# Design review: a minibinder against a DUF3617 family protein

The site on this alphaproteobacterial DUF3617 family protein posed a problem of mixed chemistry. Its β-strands displayed aromatic rings among arginines, glutamines and threonines, so a binder had to cover nonpolar surface while accommodating charged and polar neighbours.

Target sequence: MRRVLKLVAMVSAGAAVGLPAAAQAPELAMLGTLDKGAWTARIRPDGPTVRLCVRSGQEFIQMRHRQLNCDRFVVDDRAGEVTVQYTCRGHGYGRTSIRREGNRLVQIRSQGTEDGKPFSIDAEARYAGSC

Starting minibinder: MEELKELAELVYRLILLGIKKAGGKILEAELHYKGNLAFLFFEFIYKGEKWYIFSLVVKDDIDDDEYNEYTIDIHVVTEDNVYPYEYIVEIKKQ

Co-folded model of the target and the binder:
């Protein structure tokens, strides 16, 4: 459903309370510590195994919406865990948390919508060699 | 951008009030900004089930001296269904 609502607003120069500019570089430092190569993600409780080729570690962010260039906001960027929210306009939204248990082991939670269908992923991913 | 932030904050408050008025129990409610986008996320319990709302407020790239155009996407999400809504808002420049 599409609706148009016209609002008349006065544009005022507000004093900007300076929120620090978030570093929007795609480099999430923790993800860069993960070993590069083939990883397998086992989706709980008894779901399928998914294979990913990991180059930067950021491949885990969009376990759905793979191969789509989506807009991302880094919600939390800690040494042990990152959370990223993303939107793929026309294809849905996702919110992914990745917790590092080692350079070869991560826990992934991702939920959102993909092409009109909800998804919820809880996965353990392990390094599995070369792509 | 003051207009994006004002509109996104309004959308945030309206969604939050709508959830509470319906009897939903808020677990998470978030508003984040990046460039011309505002990302909204809500997680709540309603009638014993977990629900999500994902919303996006986008300042669209319109070269018009009289108006800024914004698109508001709202997806209300249950375990089995997605209920999408889209609104286009034009804010007149003074």
């Amino acid at each position: 459903m599409r609706r148009v609502l016209k609002l008349v607003a006065m544009v005022s120069a507000g004093a900007a309370v300076g929120l620090p500019a978030a570093a929007q570089a795609p480099e999430l430092a923790m993800l860069g510590t993960l070993d590069k190569g083939a990883w397998t993600a086992r989706i709980r409780p008894d779901g399928p195994t998914v294979r990913l080729c990991v180059r930067s570690g950021q491949e885990f962010i969009q376990m759905r919406h793979r191969q789509l260039n989506c807009d991302r906001f880094v919600v939390d960027d800690r040494a042990g865990e990152v959370t990223v929210q993303y939107t793929c306009r026309g294809h849905g939204y996702g919110r992914t948390s990745i917790r590092r248990e080692g350079n070869r082991l991560v826990q992934i939670r991702s939920q959102g919508t993909e092409d009109g269908k909800p998804f919820s992923i809880d996965a353990e991913a392990r390094y599995a060699g070369s792509c | 951008m003051e207009e994006l932030k004002e509109l996104a904050e309004l959308v945030y408050r309206l969604i939050l009030l709508g959830i509470k008025k319906a009897g939903g129990k808020i677990l998470e409610a978030e508003l984040h900004y990046k460039g011309n986008l505002a990302f909204l996320f809500f997680e709540f319990i309603y009638k014993g089930e977990k629900w999500y709302i994902f919303s996006l407020v986008v300042k669209d790239d319109i070269d018009d001296d009289e108006y800024n155009e914004y698109t508001i996407d709202i997806h209300v999400v249950t375990e089995d269904n997605v209920y999408p809504y889209e609104y286009i808002v034009e804010i007149k420049k003074q």

At the start, binder Phe39, Phe54 and Leu56 lay across a patch including target Phe73, Thr87 and Tyr93, while binder Glu30 and Asp60 paired with target Arg95 and Arg89, respectively. All structures and binding effects described here were computed, not measured.

## Round 1: V58I+N81K+I88F

Binder Val58 rested against target Arg89, binder Asn81 grazed target Pro118, and binder Ile88 had no consistent partner. With these edits, the modelled interaction became much stronger, and the variant became the current lead.

The edited positions' contacts were unchanged. Elsewhere, binder Asp73 and His75 gained hydrogen bonds to target Tyr93 and Thr113, respectively. Better seating may explain the gain, but no single edit could be credited.

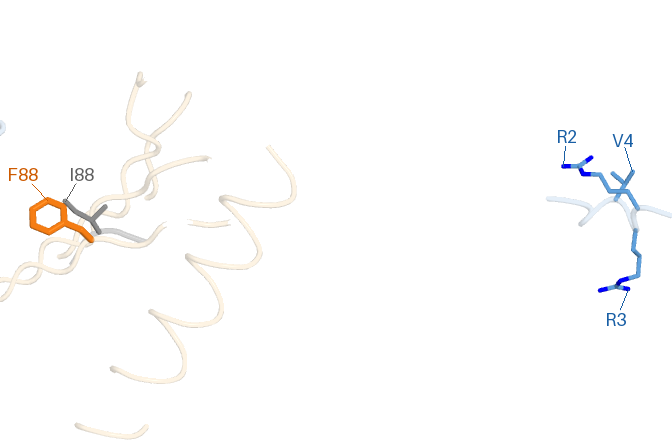
I88F near target Arg2, Arg3 and Val4, with the old side chain gray, the new one orange and target residues blue. Dashes in these pictures mark polar contacts in a single prediction; the discussion ignores those that don't recur across predictions.

## Round 2: F54I

Phe54, on binder strand 3, contacted target Gln85, Tyr93, Arg95 and Gly112. Isoleucine greatly reduced predicted binding. No reliable pose emerged, but a smaller, branched side chain probably could not span the surface that the ring had covered.

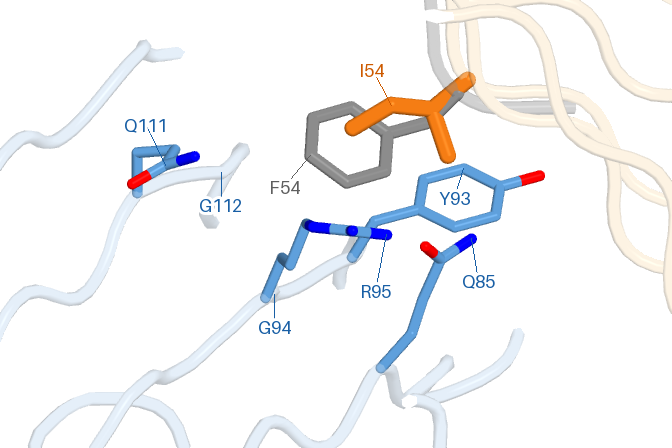
F54I, overlaid on the earlier pose, among target Gln85, Tyr93, Arg95 and Gly112.

## Round 3: L27K+K34D+Y85F

Lys34, on binder strand 1, hydrogen-bonded to the backbone of target Arg72, while binder Leu27 and Tyr85 made no lasting contact. The combination came out behind in the prediction.

Asp34 only brushed target Arg72 and Phe73, and the other edited positions remained unengaged. The lost hydrogen bond was a plausible cause, although K34D was not tested alone.

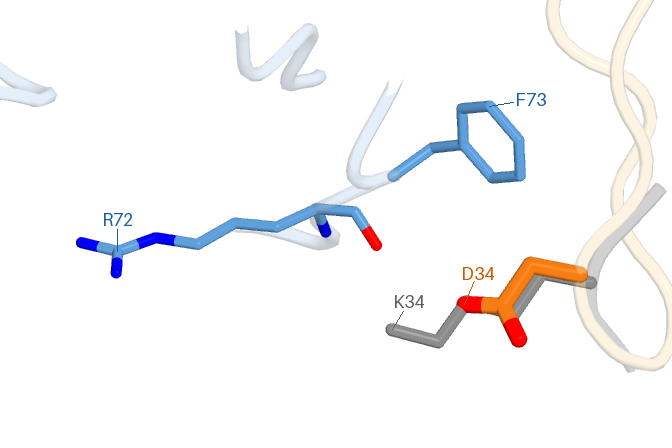
K34D beside target Arg72 and Phe73.

## Round 4: T78F

Thr78, in a binder loop, lay just within reach of target Pro118. The phenylalanine variant underperformed by a wide margin in silico. It could not be placed with confidence, so contacts offered no explanation; the bulky ring may have disturbed the loop.

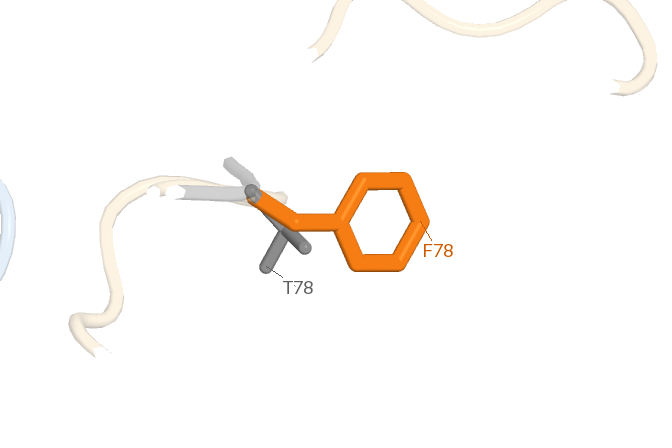
T78F on the earlier pose, with no target residue close enough to draw.

## Round 5: F41L+D80M+V82Y

Binder Phe41 lay against target Gln85 and Arg95, and binder Asp80 skimmed target Pro118. Binder Val82 nestled among target Thr113, Gly116, Lys117 and Pro118. Together, the edits made the modelled interaction far weaker.

The resulting pose was uncertain. Losing a ring at position 41 or crowding position 82 could have contributed, but the effects were inseparable.

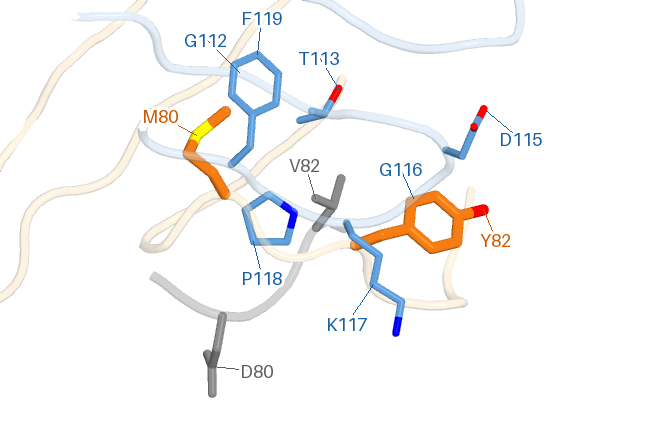
V82Y and D80M, overlaid on the earlier pose, near target Thr113, Gly116, Lys117 and Pro118.

## Round 6: V77R

Val77, on binder strand 4, touched target Thr113. Arginine came out far behind in the prediction.

It hydrogen-bonded to the backbone of target Gly112 and Phe119, but the binder moved, and contacts such as binder Phe54 with target Gly112 disappeared. Accommodating the long, charged side chain apparently cost more than the new bonds returned.

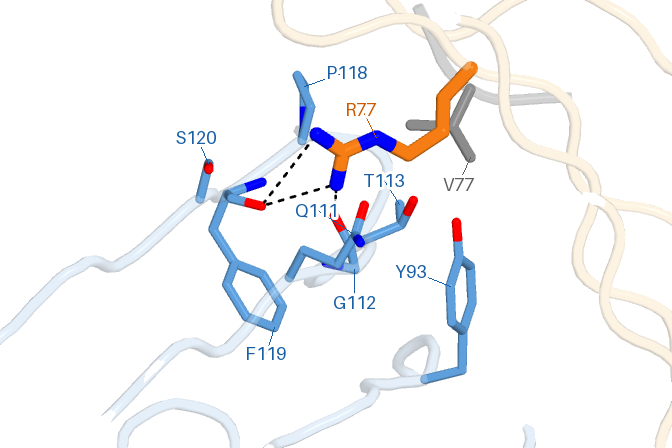
V77R with target Gly112, Thr113 and Phe119.

## Round 7: D80Y

Binder loop residue Asp80 made only glancing contact with target Pro118. Predicted binding fell sharply with tyrosine.

The ring engaged Pro118 no better, the binder shifted, and its His75 and Val82 lost their respective hydrogen bond and packing with target Thr113. This suggested that the loop helped position neighbouring interface residues.

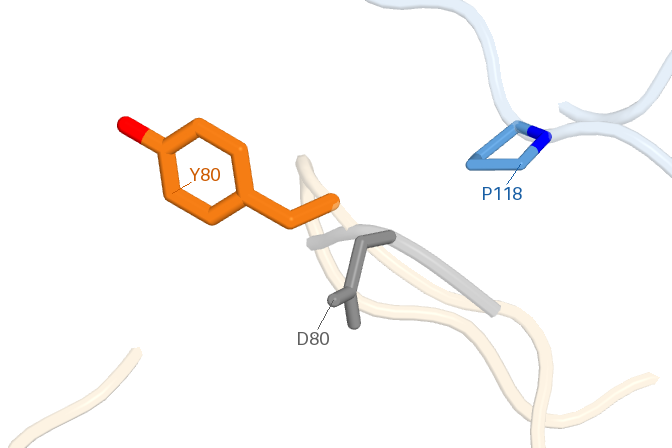
D80Y next to target Pro118.

## Round 8: D60E

In the current lead, binder loop residue Asp60 scarcely reached target Arg89. Glutamate improved predicted binding and was carried forward.

Glu60 formed a salt bridge with that arginine, probably because the extra methylene brought the same negative charge into easier range.

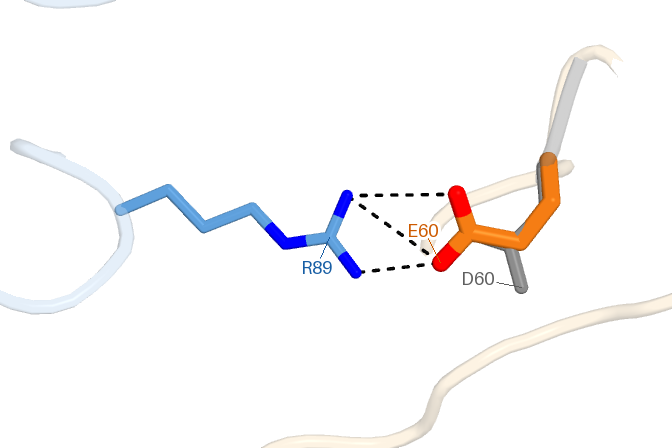
D60E and target Arg89, with the old binder overlaid on the new pose.

## Round 9: A8G

Ala8, in binder helix 1, had no stable contact with the target. Predicted binding was essentially unchanged, and the edit was not kept.

Gly8 was equally uninvolved. Binder Tyr87 and Phe88 lost contacts they had by then acquired around target Arg2 and Arg3, hinting that these contributed little.

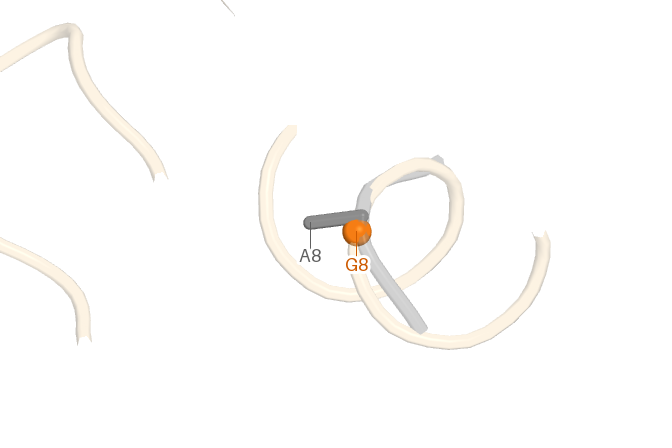
A8G, with no target residue near enough to show.

## Round 10: K34F

Binder Lys34 still held its hydrogen bond to the backbone of target Arg72. The modelled interaction was much weaker with phenylalanine.

The ring settled against target Phe73, Val74 and Val75, while binder Leu37 and Phe39 lost target Asp71. As with aspartate, the hydrogen bond vanished, and added nonpolar contact seemed a poor substitute.

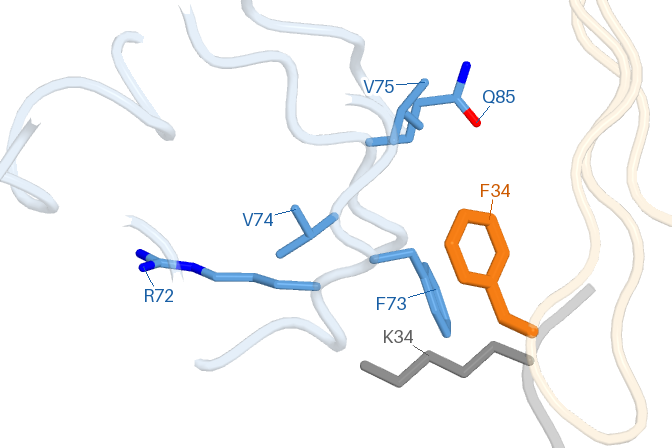
K34F alongside target Arg72, Phe73, Val74 and Val75.

## Round 11: V82H

Val82, on binder strand 5, fitted against target Thr113 and Gly116 through Pro118. Histidine underperformed heavily in silico.

It gained a hydrogen bond to the backbone of target Gly116 but gave up Lys117 and Pro118, and binder His75 lost its bond to target Thr113. This spot probably suited a compact nonpolar group, consistent with the earlier tyrosine-containing variant.

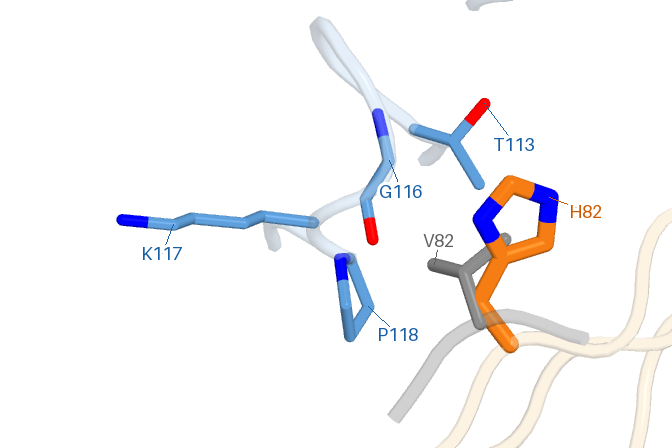
V82H among target Thr113, Gly116, Lys117 and Pro118.

## Round 12: E28K

Glu28, on binder strand 1, lacked a regular target partner. The lysine variant came out ahead in the prediction and became the current lead.

Lys28 sat near the like-charged target Arg95, so local contacts did not explain the gain. Farther away, binder Val89 and Glu90 gained packing against target Leu5 and Lys6, which may have helped.

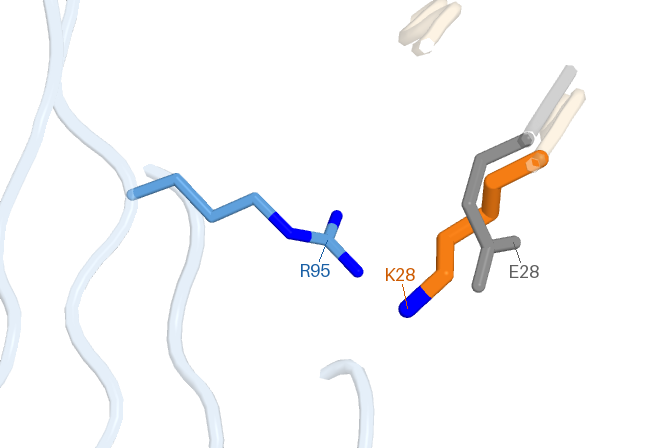
E28K near target Arg95.

## Round 13: E30Y

Glu30, also on binder strand 1, formed a salt bridge with target Arg95. Tyrosine left predicted binding greatly reduced. No dependable pose was found, and removal of the arginine's charge partner was the likeliest cause.

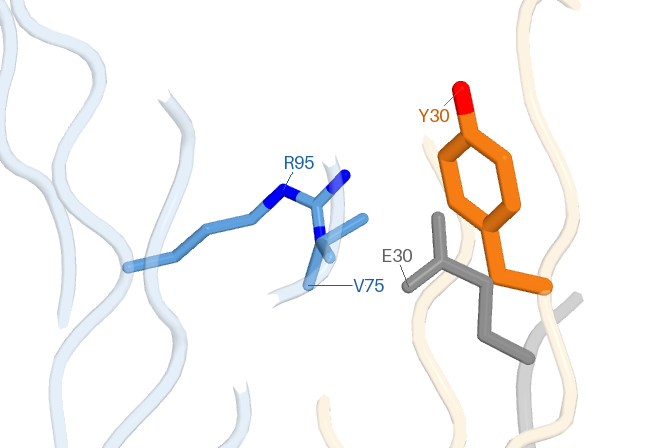
E30Y with target Val75 and Arg95.

## Round 14: K81D+E86K+I91E

Binder Lys81 grazed target Pro118, and binder Ile91 touched target Ala9. Binder Glu86 made backbone hydrogen bonds with target Met1 and Arg3 and a salt bridge with Arg2. The variant fell far behind in the prediction.

Its placement was unresolved. Either charge reversal, or the new charge at a nonpolar contact, might have been responsible.

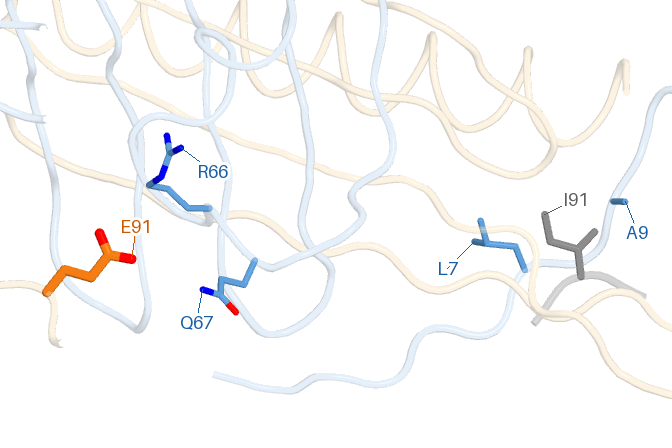
I91E, overlaid on the earlier pose, near target Leu7, Ala9, Arg66 and Gln67.

## Round 15: Y87F

Tyr87, on binder strand 5, leaned on target Arg3. Phenylalanine performed about equally in silico, and tyrosine stayed.

Phe87 made no persistent contact, and binder Val89 and Ile91 lost target Leu5 and Ala9. Packing along this stretch appeared dispensable, which also weakened it as an explanation for E28K.

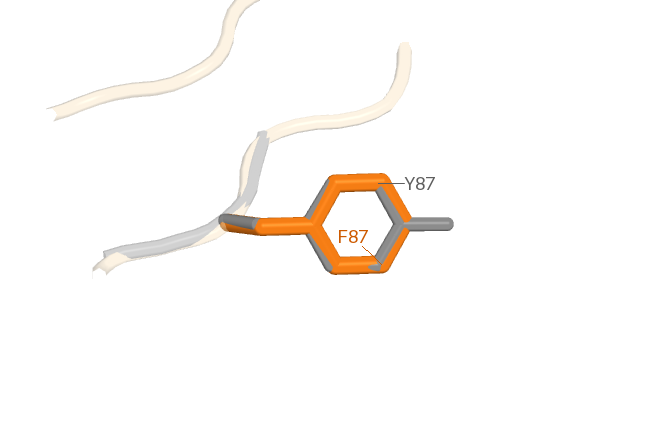
Y87F, with the old binder overlaid on the new pose and no target residue close enough to draw.

## Round 16: E86A

Binder Glu86 paired with the backbone of target Met1 and Arg3 and with the charge of Arg2. Alanine left the modelled interaction about as strong and was not adopted.

Ala86 kept none of those contacts. Their loss alone therefore seemed unlikely to explain round 14.

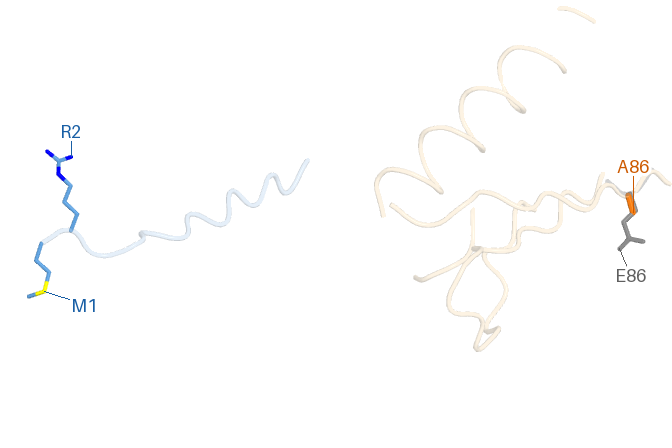
E86A beside target Met1 and Arg2.

## Round 17: L56W

Leu56, on binder strand 3, sat against target Thr87 and Tyr93, with a backbone hydrogen bond to the latter. Predicted binding was severely reduced by tryptophan.

Trp56 touched the same residues but lost the hydrogen bond. The binder was displaced, separating its Phe39 from target Thr87 and its Phe54 from target Gln85 and Gly112. The indole was probably too large for this central position.

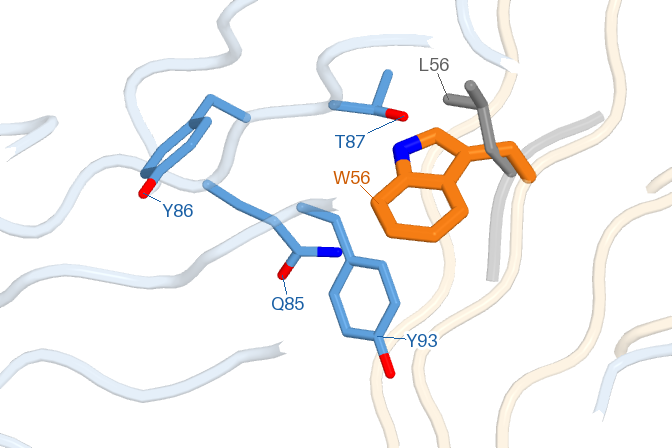
L56W near target Gln85, Thr87 and Tyr93, with the old binder overlaid on the new pose.

## V58I+N81K+I88F+D60E+E28K

The best design came from round 12 and carried these five edits. It far outperformed the starting design in silico, with a confidently predicted interface.

Final sequence: MEELKELAELVYRLILLGIKKAGGKILKAELHYKGNLAFLFFEFIYKGEKWYIFSLVIKEDIDDDEYNEYTIDIHVVTEDKVYPYEYFVEIKKQ

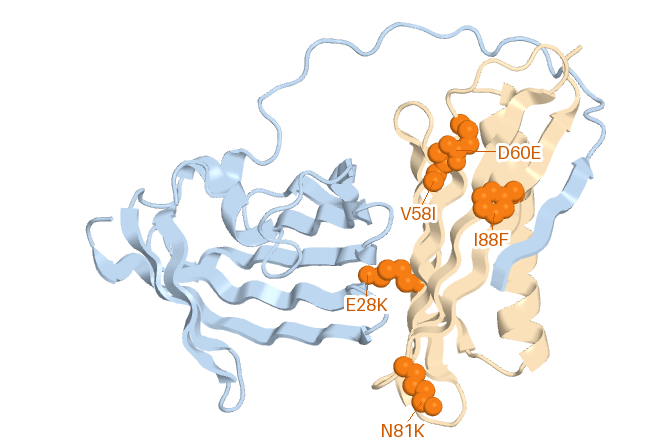
The final complex, with the target pale blue, the binder pale orange and side chains that differ from the start as orange spheres.

## What this target wants from a binder

The predictions favored a closely fitted nonpolar centre: an aromatic ring at binder position 54 and a medium aliphatic side chain at 56, both against target Tyr93. Compact valines suited binder positions 77 and 82, near target Thr113. Binder Phe39 and Phe41 extended this surface, though neither was tested alone.

Around that centre, they favored glutamates at binder positions 30 and 60 for target Arg95 and Arg89, and binder Lys34 for the backbone of target Arg72. Binder Lys28 helped for unclear reasons, while Ile58, Lys81 and Phe88 were supported only as a group. Binder strand 5 paired with the target's N-terminal strand, yet tolerated E86A and Y87F.

The changes to avoid, according to the predictions, were bulkier side chains at binder positions 56, 77 and 82, aromatic rings at loop positions 78 and 80, loss of the ring at 54, and exchange of the polar contacts at 30 and 34 for aromatic bulk.